The target is a PIN domain-containing protein from Candidatus Woesearchaeota archaeon, and the sequence shown may be one domain of it. Proteins of this family are often nucleases that use clustered acidic residues to hold metal ions. The binder is a 90-residue minibinder built mostly of helices.

Target sequence: MVVFLDTYAIVEIDTNNQRYRKYVLDSIDVATTIFNLSEVYFVYLKKFGEKEADEIYEIVKVMVVPTDDDIIKEAMKFKLTHQKKRLSMADCIGYITALKLKAKFVTGDYASKELENVEFVR

Starting binder sequence: QISEEEINIIKRIALIILVFRAILRKLIEYGVDPEEFESRFLPGLGAFLGLKHGGDYDPEEVKEEFRELVEEAEEVLEKYKKKVKEEAEE

A model of the two together, with the target as the first chain:
């Protein structure tokens, strides 16, 4: 399977959440975006400080796929259309990236749960 | 020129490192010397990178070895978790 890991999923893997183990062991390919990586950095910077944030940044960076202009524009149109869901910019860019890659969007964020192509894992 | 398979192995190693970091943090809380865990499990990940540079890959063998490494790390975690629980009950 090909999966897209959002910020929530990456953090849960780094806390050893067993419900994410299949993505660690069984995925054919994994992806995230620079925007999700930025959020991961901020979460770890706030919680643990710069040394820990730098470390997870370098580990997760290898999973980052390019975000081109068409993905950004499509994601912002998607955000506008689904304004009531209150999805962040990173959520929308990640979701459209996952669709373009034919990857499942893996998250534990309730805001994304009802979207097509989402694997909700908490 | 890096193949899709080689990129995917690097990404899988990255995911396993995240799991190992989480396990190691718990082991440190249980009083385990980080060097004990690192000396046992990190060379196994480096061997996969050496296989990539050393020639032939068998993707199913690599996948099984990753599973075995993770299972062994989880067994170590469970061993110390049980030890700490037993000490708390005294």
């Amino acid at each position: 399977m090909v999966v897209f890991l959002d910020t929530y999923a990456i953090v849960e893997i780094d806390t050893n959440n067993q419900r994410y183990r299949k993505y660690v062991l069984d995925s054919i390919d994994v992806a995230t975006t620079i925007f999700n990586l930025s959020e991961v950095y901020f979460v770890y910077l706030k919680k643990f400080g710069e040394k820990e944030a730098d470390e997870i940044y370098e580990i997760v960076k290898v999973m980052v796929v390019p975000t081109d202009d068409d993905i950004i524009k499509e994601a912002m149109k998607f955000k506008l259309t689904h304004q009531k869901k209150r999805l962040s910019m990173a959520d929308c860019i990640g979701y459209i990236t996952a669709l373009k890659l034919k990857a499942k969007f893996v998250t534990g964020d309730y805001a994304s749960k009802e979207l097509e192509n989402v694997e909700f894992v908490r | 020129q890096i193949s899709e398979e080689e990129i995917n192995i690097i990404k899988r190693i990255a995911l396993i490192i995240l799991v190992f970091r989480a396990i190691l943090r718990k082991l440190i809380e249980y009083g385990v010397d980080p060097e004990e865990f690192e000396s046992r499990f990190l060379p196994g990940l480096g061997a996969f990178l050496g296989l990539k540079h050393g020639g032939d890959y068998d993707p199913e063998e690599v996948k099984e070895e990753f599973r075995e490494l993770v299972e062994e790390a989880e067994e170590v975690l469970e061993k110390y978790k049980k030890k700490v629980k037993e000490e708390a009950e005294e």

The site on the target combined a greasy patch with a strongly charged rim. I13, V24, V30, I56, I59, V62 and M63 supplied most of the oily surface. D14, D26, D29, E52, E55 and E58 supplied negative charge, and the loop around L25 and D26 offered exposed backbone.

The binder's helix 1 lay across this site. In the starting design, its L18 sat on the target's I13, D14, I56 and I59, while its L15 covered V24, V30 and M63. Around them, binder K11 paired with target D29, binder R21 with D14, E52 and E55, and binder R25 with D14. Helix 3 added K63 and R67, both paired with target D26. All the structures here are models, and each verdict on binding is a prediction computed from the modelled interface, not a measurement.

The first variant, L18->H/R21->T, was a much poorer predicted binder than the starting design, which stayed the current lead. Both positions are on helix 1. L18 had been buried against the target's oily patch, and R21 had held the acidic D14, E52 and E55 while also resting on I59. Neither new side chain was placed confidently, so their contacts could not be read. The likely reason is that histidine is more polar than leucine and threonine carries no positive charge, but the pair was not separated.

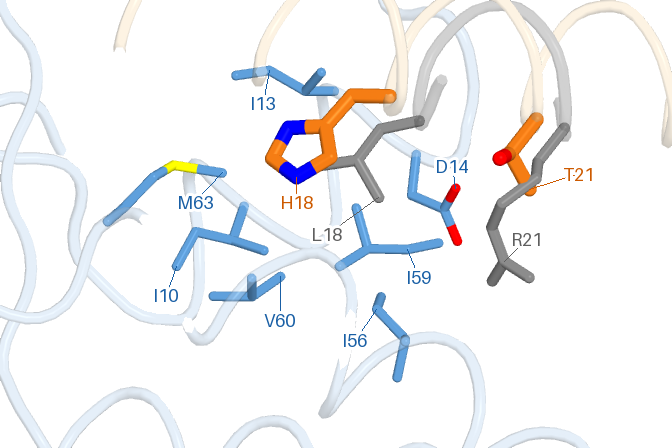
Binder L18->H/R21->T with the variant laid onto the earlier design's pose, the old side chains in gray, the new ones in orange, and target residues including I13, D14, I56 and I59 in blue. Only one of the repeated predictions is pictured each time, with dashes for its possible hydrogen bonds; a bond that most other predictions lack is treated as absent in the text.

With R12->Y/L15->F, computed binding went down by a wide margin, and the lead did not change. R12, near the start of helix 1, had bonded to the backbone of target L25 and S27; Y12 kept only the L25 bond and leaned on I28. F15 still covered V24 and V30, and it reached I13 and L25 but left M63. Nearby, binder K11 lost its salt bridge with D29 and its bond to the backbone of V30, and N8 lost its bond to the backbone of I28. The bulkier aromatic rings may have cost the helix these polar contacts, though the model cannot say which swap mattered more.

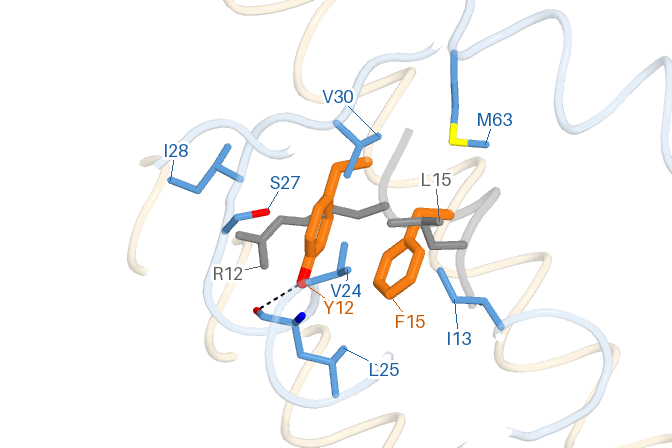
Binder L15->F/R12->Y beside target residues including I13, V24, L25, I28 and V30.

Next came L15->W, a single swap and a far poorer predicted binder than the current lead, which was kept. L15 had filled a pocket edge formed by target V24, V30 and M63. The tryptophan was not modelled with any confidence, so there were no reliable new contacts to compare. Its much larger side chain probably did not fit where leucine had.

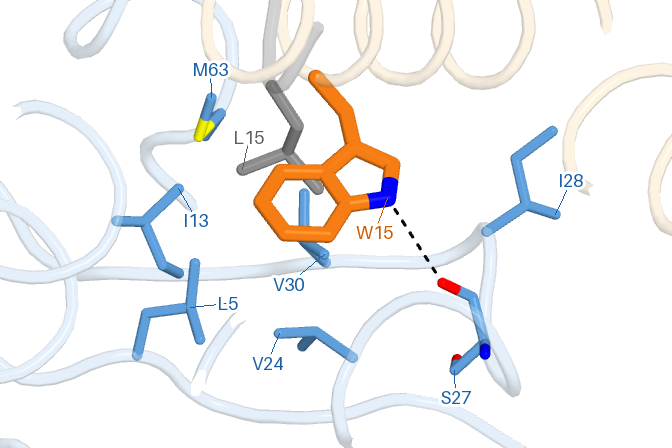
Binder L15->W near target residues including L5, V24, V30 and M63.

N8->H/G55->A was a better predicted binder than the starting design, so both swaps were carried forward in a new lead. N8, close to the start of helix 1, had bonded to the backbone of target I28 and rested on D29. H8 kept both contacts and added a hydrogen bond to D29 itself. G55 is in a loop and had no steady contact with the target, either as glycine or as alanine. Binder R12 also gained a bond to the backbone of V24. The extra polar contact with an acidic residue is a plausible source of the gain, but the swaps were made together, and a contribution from A55 cannot be excluded.

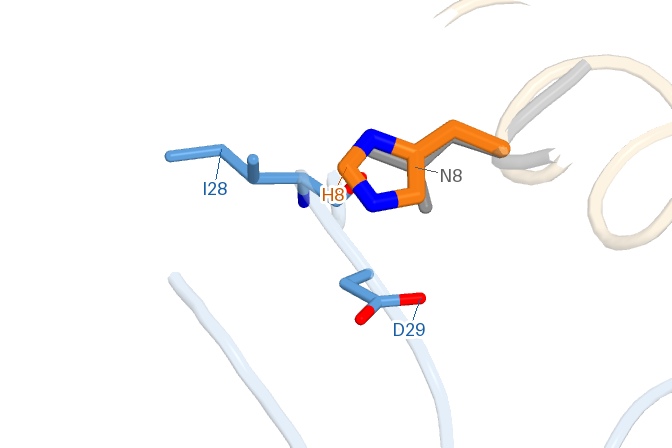
Binder N8->H beside target I28 and D29.

I23->L, tried alone, made a much poorer predicted binder than the new lead, and it was dropped. I23 lies on helix 1 and had only grazed target N16, whereas L23 made firmer contact with it. Some neighbors gained contacts too, but V70 on helix 3 lost its hold on target R21 and L25. Isoleucine and leucine are equally greasy and the same size, and the local contacts do not explain so large a drop.

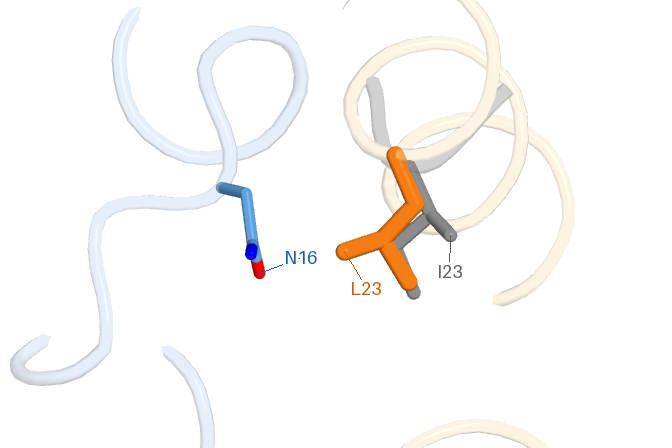
Binder I23->L beside target N16.

The variant I10->M/V70->F saw computed binding fall far below the lead, which stayed in place. On helix 1, M10 still rested on target V62, just as I10 had. On helix 3, F70 kept V70's contacts with R21 and L25 and added V24. The one listed loss was the bond from binder R12 to the backbone of V24. On contacts alone this looked like an even trade, so the result is unexplained, and neither swap can be singled out.

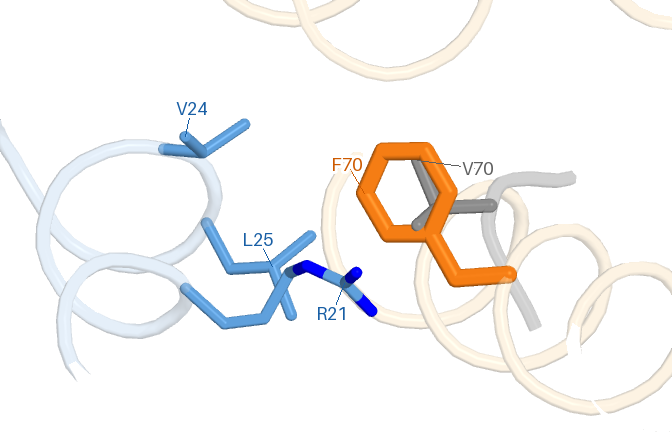
Binder V70->F beside target R21, V24 and L25.

L18->A stood alone, and the model rated it a far poorer binder than the lead, which again was unchanged. In that lead, L18 reached target V60 as well as I13, D14, I56 and I59. The alanine had no dependable placement. Since alanine is much smaller than leucine, it probably left part of the oily patch unfilled, and here no second swap clouds the reading.

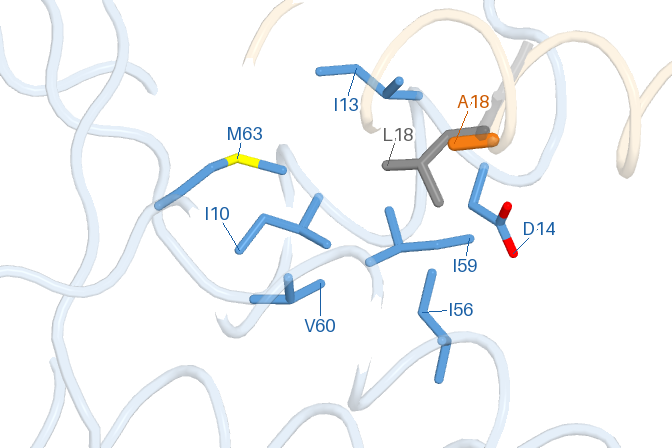
Binder L18->A near target residues including I13, I56, I59 and V60.

With L42->R, computed binding went up, and this single swap joined H8 and A55 in the current lead. L42 is on helix 2 and had no steady contact with the target. R42 formed a salt bridge with target E55, an acidic residue on the charged rim. Elsewhere the contacts shuffled: binder R12 gained D26 but lost its bond to the backbone of S27, and R67 no longer rested on L25. The new pairing of opposite charges is the simplest likely reason for the gain.

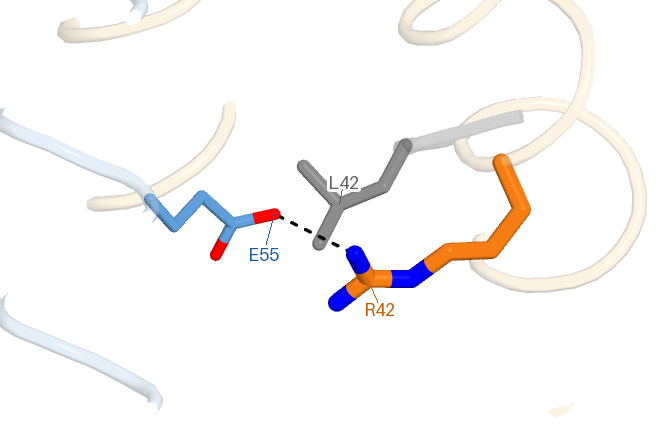
Binder L42->R beside target E55, with the old binder laid onto the new pose.

R12->K/I23->L was a much poorer predicted binder, and it left the lead untouched. R12 had by then been bonding to the backbone of target Y23, V24, L25 and I28 while resting on L25 and D26. K12 kept the bonds to V24 and L25, picked up S27, and lost the rest. L23 again rested on N16, and the salt bridge between binder R42 and target E55 disappeared. Lysine keeps arginine's charge but has fewer groups for hydrogen bonding, which may have contributed. Still, I23->L had already done badly by itself, so the drop cannot be pinned on position 12.

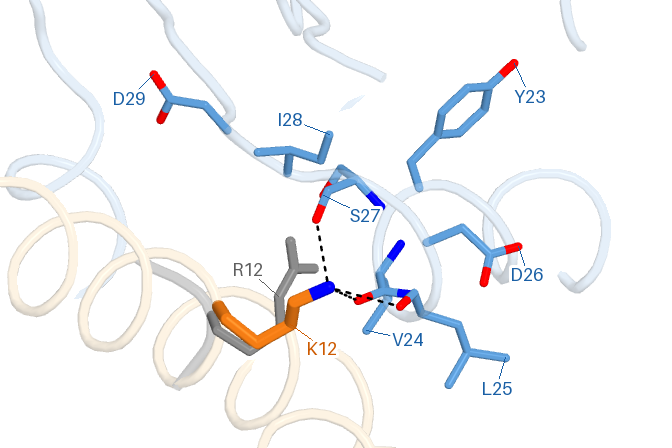
Binder R12->K beside target residues including Y23, V24, L25, D26 and I28.

R21->K/F48->M brought another large fall in computed binding, and the lead was retained. On helix 1, K21 kept the salt bridge with target D14 and rested on I59, but it lost those with E52 and E55. On helix 2, F48 had covered I59 and V62, while M48 made no steady contact. The variant therefore gave up both charge pairing and greasy cover, either of which could plausibly hurt, and their shares are unknown.

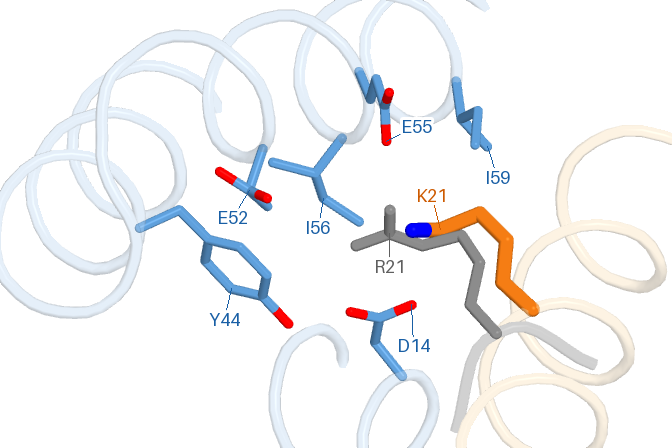
Binder R21->K beside target residues including D14, E52, E55 and I59.

For A14->S/R25->F the prediction was again far poorer binding than the lead, and neither swap was kept. S14, on helix 1, still rested on target I59 and added a hydrogen bond to its backbone. R25, further along the same helix, had held D14 through a salt bridge and a bond to its backbone; F25 had no steady contact. Losing a positive charge opposite an acidic residue is a likely cause, although the serine was not tested separately.

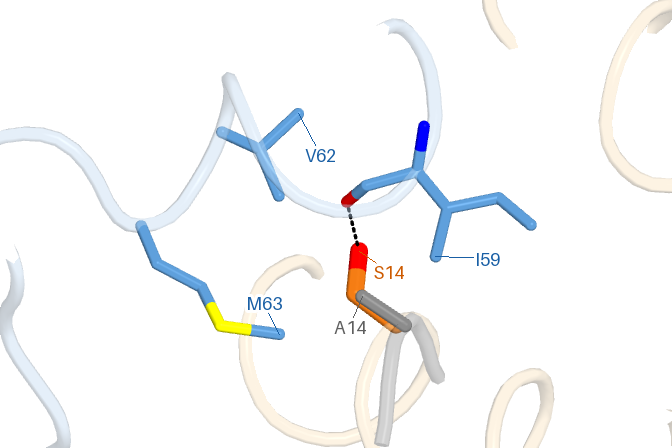
Binder A14->S beside target I59, V62 and M63.

K11->R/L18->F also came out as a much poorer predicted binder, with the lead standing as before. K11 had paired with target D29, bonded to the backbone of V30 and rested on V30 and M63. L18 had its usual place on the oily patch. Neither replacement was positioned reliably. Arginine preserves the charge at position 11, so the bulk of phenylalanine at 18 is one possible culprit, but the model does not settle it.

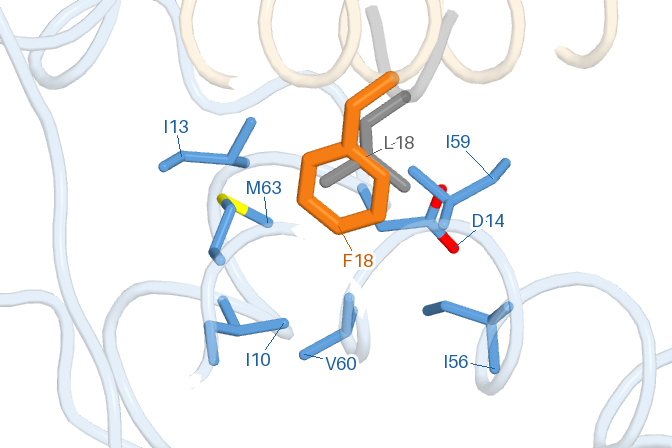
Binder L18->F near target residues including I13, D14, I56, I59 and M63.

Computed binding dropped heavily with L15->F/R25->H, and the lead was not replaced. F15 touched target L5, I13, Y23, V24 and V30 but gave up M63. H25 kept the bond to the backbone of D14 without the salt bridge. As in the earlier variant with F15, binder K11 lost its contacts with D29 and the backbone of V30. A larger ring at 15 may come at K11's expense, though both variants carried a second swap.

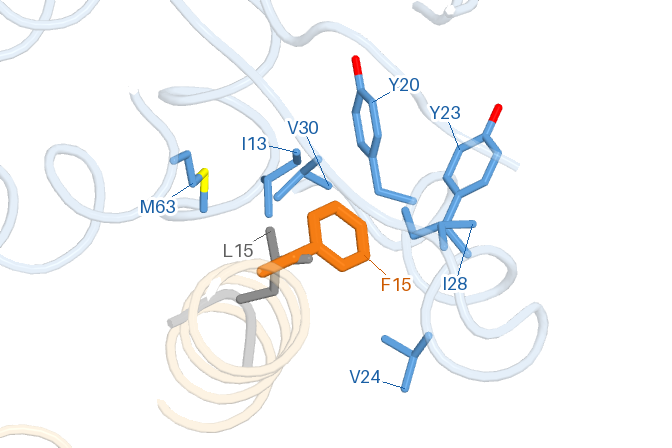
Binder L15->F beside target residues including I13, Y23, V24, V30 and M63.

K11->A/L18->M was likewise a far poorer predicted binder than the lead, which held. A11 merely brushed V30, V62 and M63, with the salt bridge to D29 and the backbone bond to V30 gone. M18 stayed on I13, D14 and I56 and reached M63, but lost I59 and V60. Removing the lysine's charge probably hurt, and the methionine may have added to it.

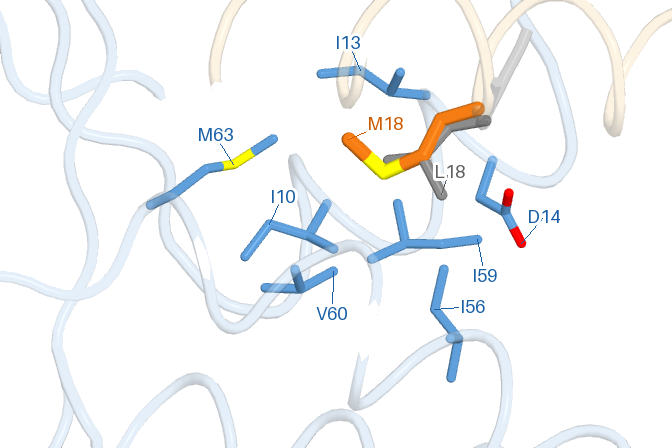
Binder L18->M beside target residues including I13, D14, I56, I59 and M63.

The model put L18->R/F41->Y well below the lead, so neither swap was taken up. F41, on helix 2, had rested on target E55, and L18 had covered the oily patch. Neither new side chain had a trustworthy position. A charged arginine is poorly suited to greasy surroundings, which is the likelier problem, but F41->Y was never tried alone.

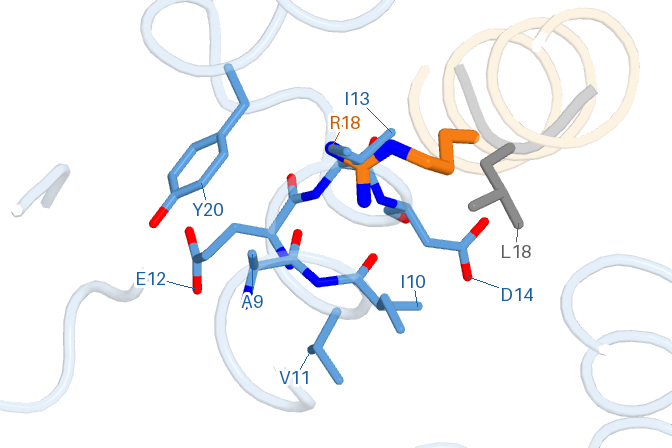
Binder L18->R with the variant laid onto the earlier design's pose, near target residues including I10, I13, D14 and Y20.

K11->G/A22->P was a much poorer predicted binder as well, and the lead was kept. A22, on helix 1, had nestled against target D14, T15 and N16, while K11 had made its usual contacts with D29, V30 and M63. Neither replacement could be placed with confidence. Proline tends to break helices and glycine to loosen them, so damage to helix 1 itself is a reasonable inference.

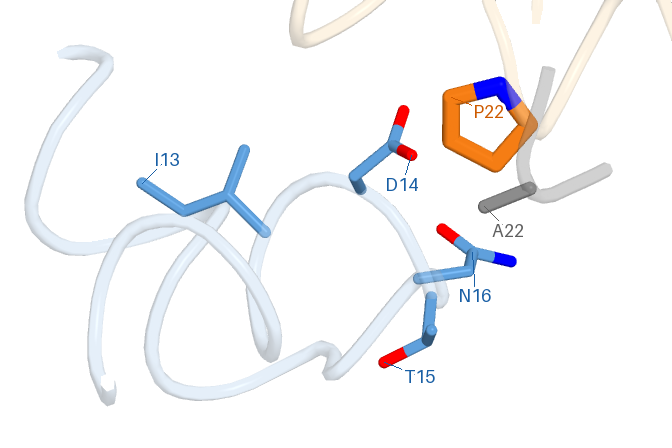
Binder A22->P near target I13, D14, T15 and N16.

The best design overall was therefore the starting sequence with N8->H, L42->R and G55->A, a better predicted binder than the start. In its final model, H8 bonded to the backbone of target D26 and rested on D29, so the direct hydrogen bond to D29 seen earlier was not a constant feature. R42 kept its salt bridge with E55.

Final binder sequence: QISEEEIHIIKRIALIILVFRAILRKLIEYGVDPEEFESRFRPGLGAFLGLKHGADYDPEEVKEEFRELVEEAEEVLEKYKKKVKEEAEE

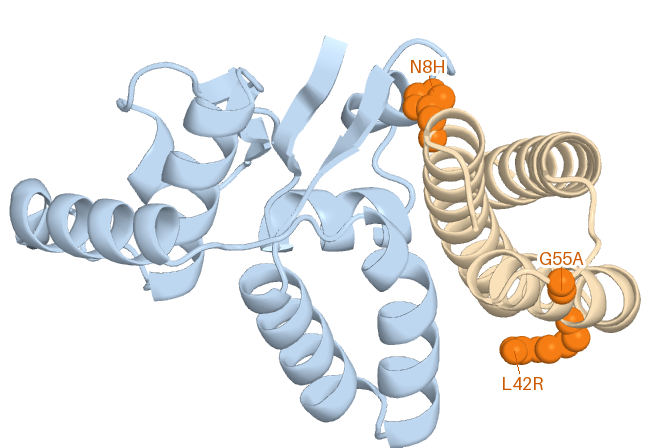
The whole final complex, with the target in pale blue, the binder in pale orange, and the side chains that differ from the start as orange spheres.

The predictions favor a binder whose helix 1 puts medium-sized greasy side chains on the target's oily patch and positive charges on its acidic rim. Position 18 wants leucine: alanine alone was much poorer, and histidine, phenylalanine, methionine and arginine all failed in company with other swaps. Position 15 also favors leucine, with tryptophan failing alone and phenylalanine in two pairings. I23 is best left as it is, even though its contacts do not show why.

For charge, K11 facing D29, R21 facing D14, E52 and E55, and R25 facing D14 are best kept, though every test of them came with a second swap. R42 is the clearest gain, since it was tried alone and found E55 from a position that had been idle. H8 looks favorable near D29, with the doubt that A55 arrived beside it. The things to avoid are oversized rings at 15, polar or undersized side chains at 18, the loss of positive charge opposite the acidic rim, and proline or glycine within helix 1, this last resting on a single paired test.